# Nanobody designs against bacterial 30S ribosomal protein S15

Target, 30S ribosomal protein S15: MLPDDLLRRCQDVRRAYRELEIKHHDKEWSIDEDLLALTNDIGNMNRLIMTKQGRYYDETPYTLEHKMAENIWWLIELADRLDIDIQKEMETFLAQKEELLGIKNK

Starting nanobody (VHH): EVQLVESGGGLVQAGESLRLSCAASGSIELVDAVGWYRQPPGKQREGVAAISSHGKTYYAESVKGRFAISKANAKNTVYLQMNSLRPEDTAVYYCKVDLGRFSYWGQGTQVTVSS

Structure prediction before any mutation:
Amino acid sequence: MLPDDLLRRCQDVRRAYRELEIKHHDKEWSIDEDLLALTNDIGNMNRLIMTKQGRYYDETPYTLEHKMAENIWWLIELADRLDIDIQKEMETFLAQKEELLGIKNK
Amino acid sequence: EVQLVESGGGLVQAGESLRLSCAASGSIELVDAVGWYRQPPGKQREGVAAISSHGKTYYAESVKGRFAISKANAKNTVYLQMNSLRPEDTAVYYCKVDLGRFSYWGQGTQVTVSS
Repeated sequence: MLPDDLLRRCQDVRRAYRELEIKHHDKEWSIDEDLLALTNDIGNMNRLIMTKQGRYYDETPYTLEHKMAENIWWLIELADRLDIDIQKEMETFLAQKEELLGIKNK
Repeated sequence: EVQLVESGGGLVQAGESLRLSCAASGSIELVDAVGWYRQPPGKQREGVAAISSHGKTYYAESVKGRFAISKANAKNTVYLQMNSLRPEDTAVYYCKVDLGRFSYWGQGTQVTVSS
């Protein structure tokens, strides 16, 4: 379960980036452009995982922790743009899996 | 919004040193990364060095051991110390600040290394 203030803070950051997108690109990025950006950042995270395992050379000043957080933020932003209550949907998903798999959550 | 102004370029002899500076119009402490790129004559722009908000550095293989990046957050300034310069280091050097979704670039400063 994501804390309520975390979701609000993610939304506040998204609104600030929207203002920059309008200022510099004449309009906010589309959902498709956000998805392309997420896809790129997933790729960057994957390379950092490979670097951590010694299976790829280190080519970036960014950390795995930074990219992981950024990718989670992208998913929260996309859910909001698609009018998905991600906190409610995550709770539903987990509750269903706990019941299906016999996991006692207490 | 961040504006970037590079300085410190010039003409030097091979083996000499230069220190490039990049003055930012706003805070660079919390930006995702700051760095230096260069465009050699007739070639594409290439990454030289970068430092992230987490303090991790990156250097292109061709400059490792010769160049050092640093930033002075209190002065909103990024530095590139370039030692043991070679003619192949001749390029226009650009400062870049990465805000996550947007990057800002400086106008560039010319570095020319003669043999």

The site had two parts. The binder's CDR2 lay along the target loop from D58 to T63, with CDR1 beside target Y62 and H66. CDR3 met a largely helical surface where the target's aromatic Y17, W29, W73 and W74 adjoined L20, E21, H24 and H25.

All structures were modelled, and binding effects were predicted from those models rather than measured. Numbering is sequential along each chain and follows no antibody scheme. Substitutions are always in the binder, and each design was built on and compared with the reference, the best design up to that point.

## Design 1: S52→G

S52→G in CDR2 was predicted to be beneficial, and this design became the reference. Serine had rested against target P61 and hydrogen-bonded to its backbone, whereas glycine only grazed it. The reduced contact does not explain the gain, though glycine may have let the loop settle differently.

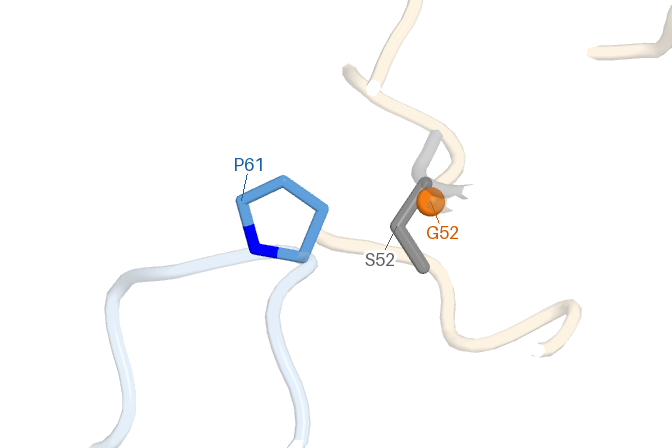
S52→G beside target P61, with the old side chain in gray, the new in orange and target residues in blue. Each close-up shows one of several predicted models, with close polar atoms joined by dashes; a bond that most other predictions lack is treated as absent in the text.

## Design 2: D32→L, F102→V

Together, D32→L in CDR1 and F102→V in CDR3 were predicted to be deleterious. Leucine traded a hydrogen bond to target H66 for packing against Y62 and H66, and removed a negative charge near target E70. Valine kept target L20 and H24 but lost phenylalanine's reach to Y17, E21 and H25. Either substitution could have been responsible.

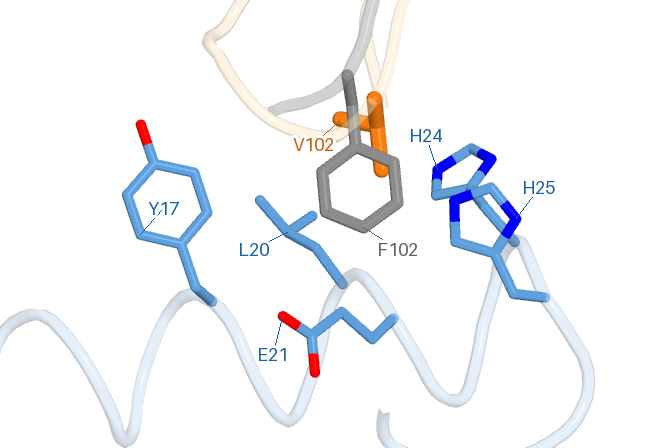
F102→V among target Y17, L20, E21, H24 and H25.

## Design 3: E29→F, V34→A, G52→S, S103→P

The combination of E29→F, V34→A, G52→S and S103→P was predicted to be strongly deleterious, and the binder could not be placed reliably. Of the original residues, only G52 had any steady contact, a faint one with target P61. The damage may have been internal, with alanine underfilling the base of CDR1 or proline constraining CDR3.

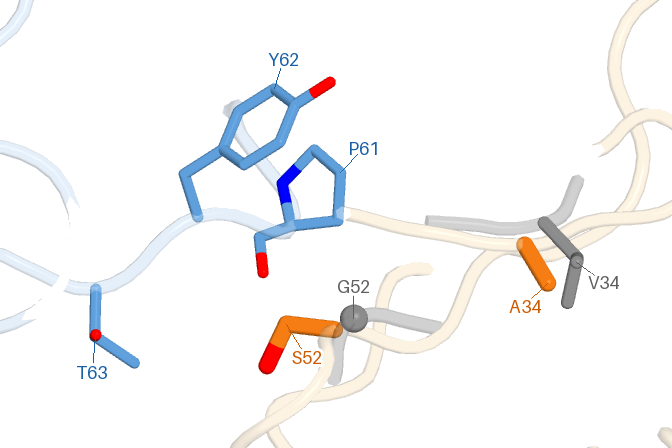
G52→S and V34→A, shown with target P61, Y62 and T63.

## Design 4: K56→P, D98→W

Pairing K56→P in CDR2 with D98→W in CDR3 was predicted to be strongly deleterious, leaving no trustworthy model of the complex. K56 had formed a salt bridge with target D58 and hydrogen bonds to the backbone of T60 and Y62, while binder D98 had hydrogen-bonded to Y62. Proline cannot supply lysine's bonds and tryptophan may have been too bulky, but their effects were not separated.

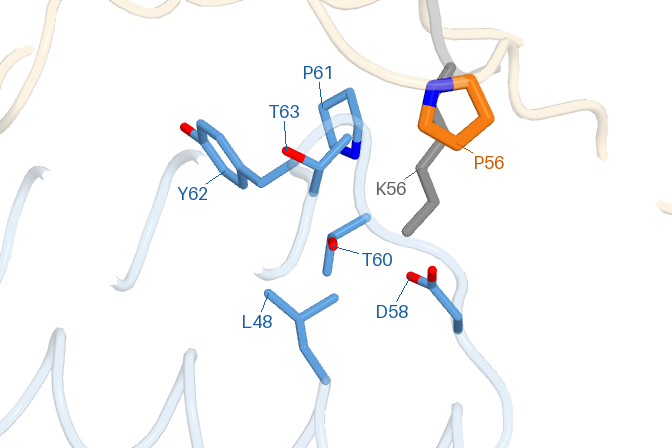
K56→P at the target loop, including D58, T60, P61 and Y62.

## Design 5: H54→K, S103→G

H54→K in CDR2 with S103→G in CDR3 was predicted to be neutral, so the reference stood. Lysine kept histidine's packing against target T63 but not H66, and binder R101 gained contact with target W73. Position 103 made no lasting contact in either form.

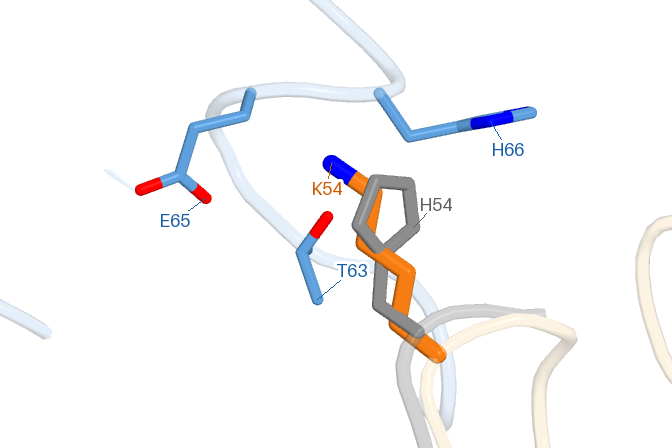
H54→K near target T63, E65 and H66.

## Design 6: G52→D, R101→G

For G52→D with R101→G, the prediction was strongly deleterious, with no dependable binding mode. R101 in CDR3 had lain against target Y17, W29 and W74 and formed salt bridges with E21 and D34, all through a side chain that glycine lacks. That loss is a plausible cause, although aspartate might also have fitted poorly beside target P61.

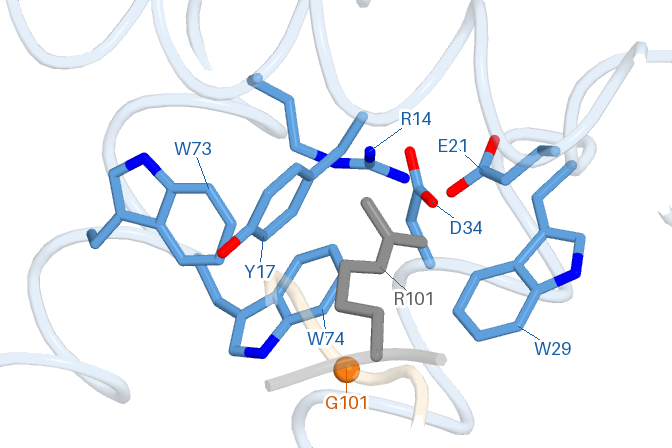
R101→G among target Y17, E21, W29, D34 and W74.

## Design 7: D32→Q, K56→Y, R101→Y, Y104→L

D32→Q, K56→Y, R101→Y and Y104→L were jointly predicted to be strongly deleterious, and no convincing complex emerged. The tyrosines removed the positive charges that had paired with target D58, E21 and D34. The other substitutions altered the hydrogen-bond partners of target H66 and H24, so lost charge pairing is only one possible explanation.

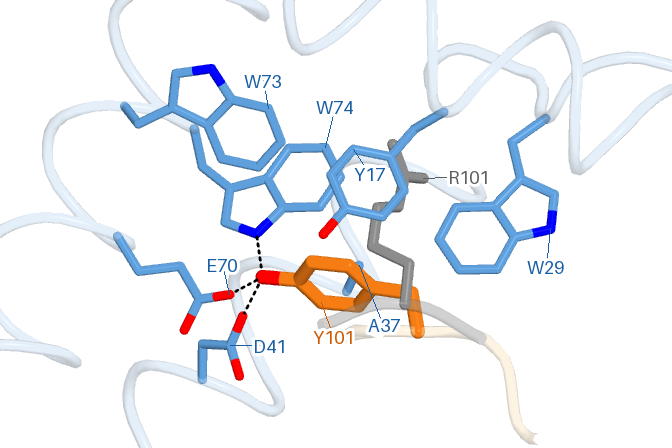
R101→Y with target Y17, W29, W73 and W74.

## Design 8: D98→M

On its own, D98→M in CDR3 was predicted to be deleterious. Aspartate had hydrogen-bonded to target Y62, which methionine only brushed. Hydrogen bonds from binder D32 to target H66 and from the binder's L99 backbone to target Y17 also disappeared, as did Y104's packing against target H24. This suggests that D98 helped position the surrounding loops.

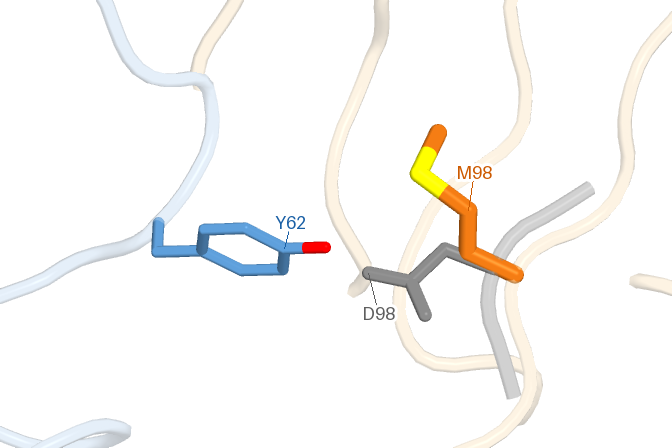
D98→M beside target Y62.

## Design 9: H54→R, R101→K

H54→R and R101→K were predicted to be beneficial as a pair, and both entered the reference. R54 preserved packing against target T63 and H66, and neighboring binder S53 gained a hydrogen bond to H66. K101 kept the aromatic contacts and the salt bridges to target E21 and D34, without arginine's close approach to target R14. Relief of that repulsion may have helped, but neither substitution was tested alone.

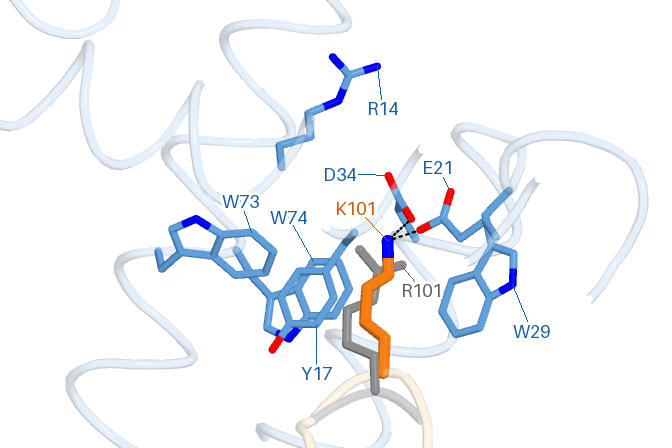
R101→K with target R14, Y17, E21, W29, D34 and W74.

## Design 10: G52→S, L99→M, G100→W, F102→I

The set G52→S, L99→M, G100→W and F102→I was predicted to be beneficial and was carried forward whole. Where G100 in CDR3 had scarcely reached target Y17, tryptophan packed against Y17, E70, W73 and W74 and hydrogen-bonded to D41 and E70. Its large ring and polar NH plausibly suited this aromatic, acidic patch.

S52 recovered its bond to the target P61 backbone, M99 kept the backbone bond to target Y17, and I102 held target L20, H24 and H25 but not E21. Binder K101 lost its salt bridge to target D34 while gaining contact with W73 and a backbone bond to H25, and the bond from binder S53 to target H66 was lost. W100 added the most conspicuous contacts, but the gain belongs to the set.

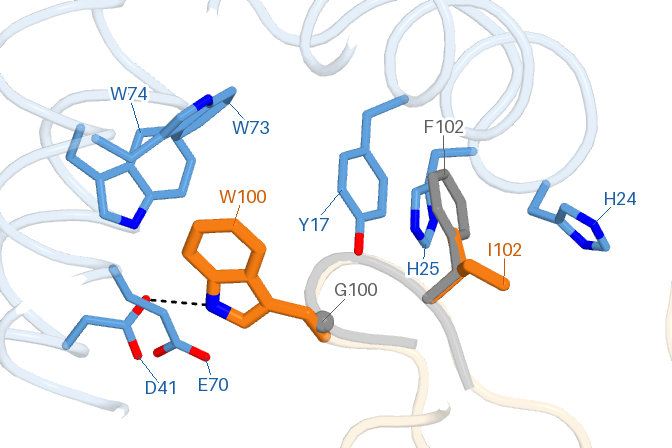
F102→I and G100→W with target Y17, H24, H25, D41, E70, W73 and W74.

## Design 11: L30→N

L30→N in CDR1 was predicted to be neutral and was not retained. Neither side chain engaged the target steadily, which may be why a polar residue could replace a hydrophobic one.

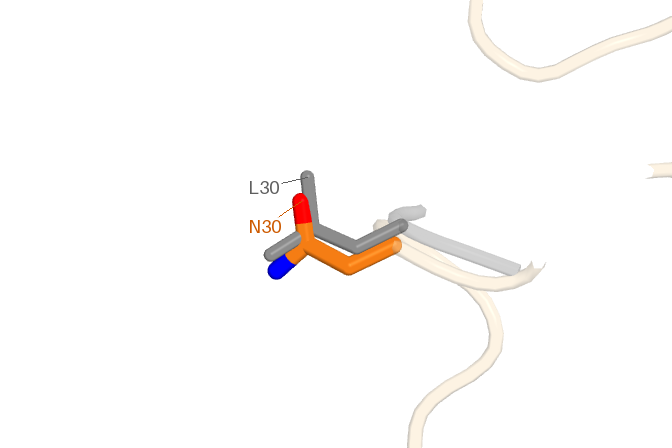
L30→N, with no target residue close enough to draw.

## Design 12: K101→W

The single substitution K101→W was predicted to be strongly deleterious. The salt bridge to target E21 and the backbone bond to H25 vanished, and the side chain left Y17, W73 and W74 to lie against L20, E21, H24 and H25, still touching W29. Binder I102 lost target H24, and W100 lost its packing against target E70. The position appeared to need a slender cation, with a bulky ring intruding on its neighbors.

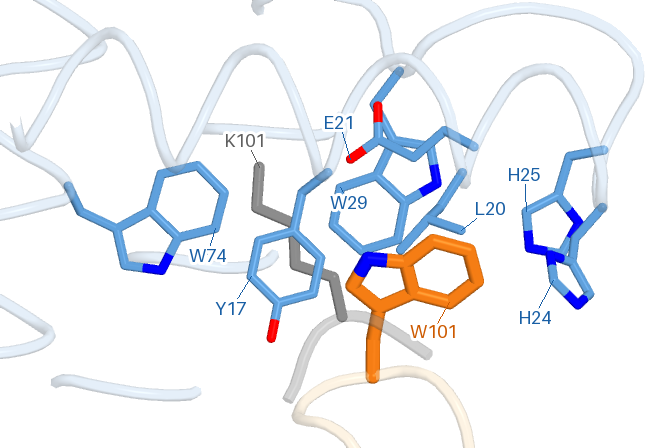
K101→W among target Y17, L20, E21, H24, H25 and W29.

## Design 13: R54→E, W100→G, K101→R, I102→F

Combining R54→E with the reversions W100→G, K101→R and I102→F was predicted to be strongly deleterious. Glycine gave up tryptophan's packing and hydrogen bonds, while arginine regained target D34 but again approached R14. E54 hydrogen-bonded to target T63 and lost H66. Phenylalanine's wider reach, to target Y17 and E21, evidently did not compensate.

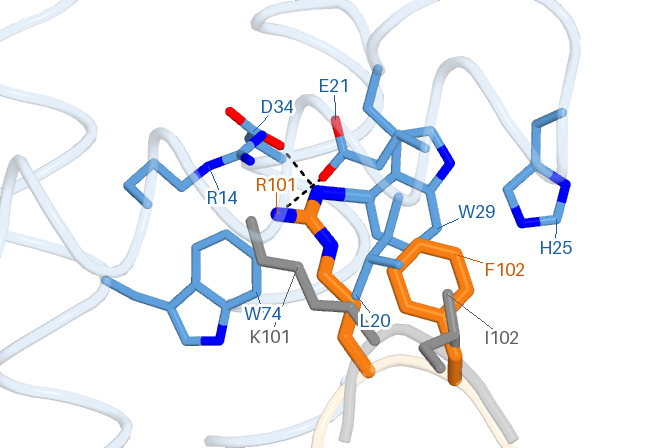
K101→R and I102→F with target R14, L20, E21, H25 and D34.

## Design 14: Y104→M

At the end of CDR3, Y104→M was predicted to be neutral, leaving the reference unchanged. Methionine still leaned on target H24 but lacked tyrosine's hydrogen bond to it, suggesting that the bond contributed little.

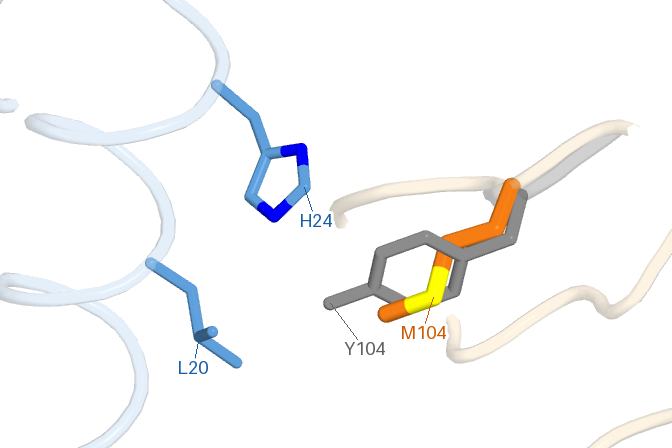
Y104→M near target L20 and H24.

## Design 15: I51→F

I51→F in CDR2 was predicted to be deleterious. Both residues made only marginal contact with target P61, yet the backbone bond from binder K101 to target H25 was lost. The local contacts offer no explanation, although the larger ring may have disturbed the nanobody's own packing.

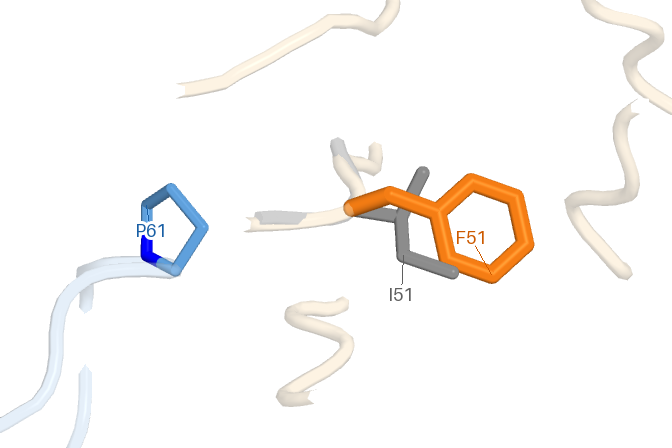
I51→F near target P61.

## Design 16: G55→D, M99→L, W100→G, K101→R

A strongly deleterious effect was predicted for G55→D, M99→L, W100→G and K101→R together. Position 55 stayed clear of the target, and L99 kept the backbone bond to target Y17. The likelier costs were the loss of tryptophan's contacts and arginine's return near target R14. Binder D32 also lost its hydrogen bond to target H66.

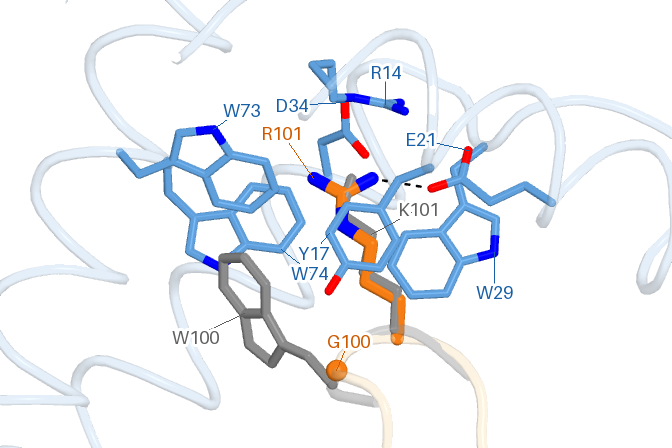
K101→R and W100→G with target R14, Y17, E21, W73 and W74.

## Design 17: I51→V, Y104→N

I51→V with Y104→N was predicted to be neutral, and neither was kept. Valine, like isoleucine, merely skimmed target P61. Asparagine gave up both the hydrogen bond and most of the packing with target H24, further evidence that position 104 was peripheral.

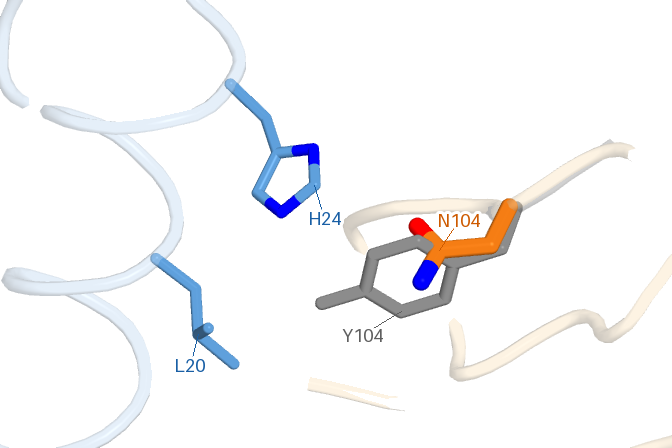
Y104→N near target L20 and H24.

## Design 18: S53→T, T57→D

In CDR2, S53→T with T57→D was predicted to be deleterious. Their light contacts with target H66 and P61 disappeared, and nearby interactions shifted. Binder K56 exchanged its bond to the target Y62 backbone for a backbone-to-backbone bond with P61, R54 lost target T63, and K101 lost its bond to target H25. The loop may have been reseated less favorably.

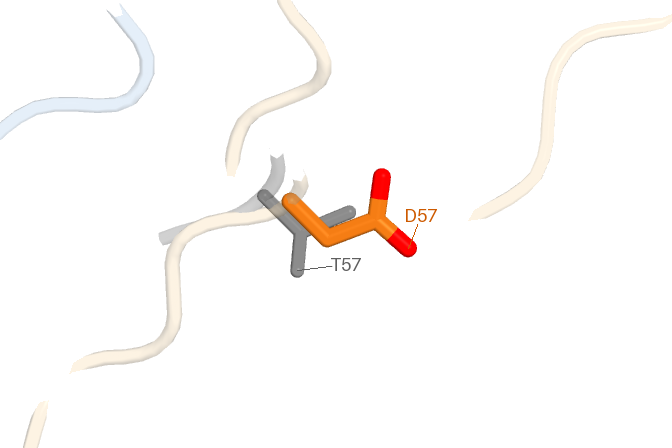
T57→D, with no target residue near enough to be shown.

## Design 19: Y58→R, W100→G, K101→R, I102→F

Y58→R, W100→G, K101→R and I102→F were predicted to be strongly deleterious in combination, and the binder's placement became uncertain. Binder Y58 had covered target E59, T60 and P61, while W100 had occupied the aromatic patch. Both parts of the interface were probably weakened, though their shares of the loss are unknown.

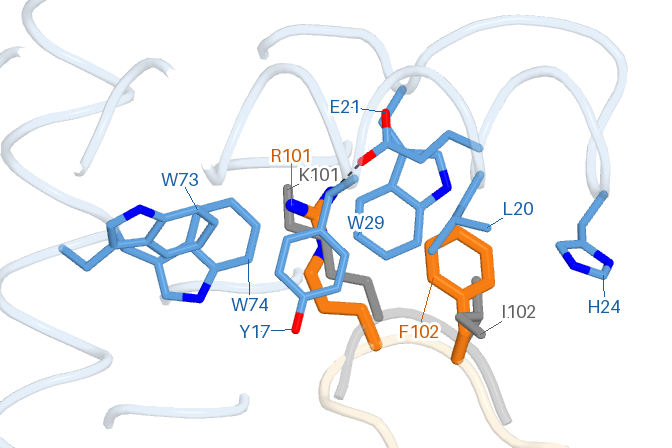
K101→R and I102→F with target Y17, L20, E21, H24 and W29.

## The best design

Design 10 was the best overall: EVQLVESGGGLVQAGESLRLSCAASGSIELVDAVGWYRQPPGKQREGVAAISSRGKTYYAESVKGRFAISKANAKNTVYLQMNSLRPEDTAVYYCKVDMWKISYWGQGTQVTVSS

It differed from the start by H54→R, L99→M, G100→W, R101→K and F102→I, with position 52 back at serine. It was predicted to bind far better than the starting nanobody, with moderate confidence in the modelled interface.

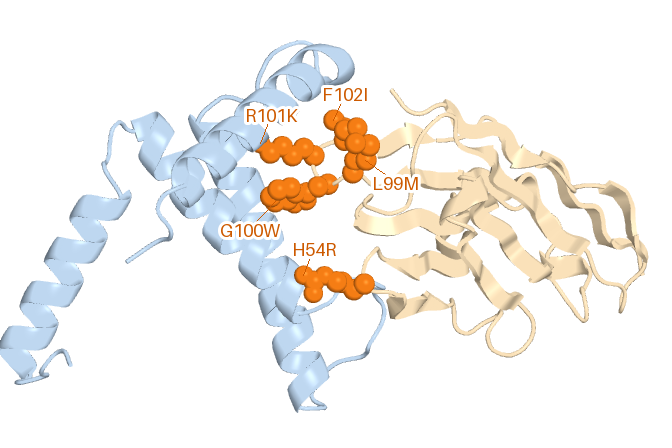
The final complex, with the target in pale blue, the binder in pale orange and side chains that differ from the start as orange spheres.

## What the target wants from a binder

In CDR3, the predictions favored tryptophan at 100 against target Y17, E70, W73 and W74, followed by lysine at 101 to lie along the aromatics and pair with target E21. Every design that removed W100 fared far worse, although each also restored R101 and carried other substitutions. Beside these, the preferred residues were a hydrophobic one at 102 large enough to span target L20, H24 and H25, and aspartate at 98 to hydrogen-bond with target Y62. Position 99 bonded through its backbone.

In CDR2, the favored arrangement kept lysine at 56 for target D58 and the loop backbone, tyrosine at 58 over target E59 to P61, a small residue at 52 and arginine at 54 against target T63 and H66. Most of this evidence came from combined substitutions.

Binder positions 30 and 104 tolerated the changes tried. The predictions argued against a bulky aromatic at 101 or 51 and methionine at 98, and, less directly, against removing the positive charge at 56 or disturbing the residues that support the CDR2 loop.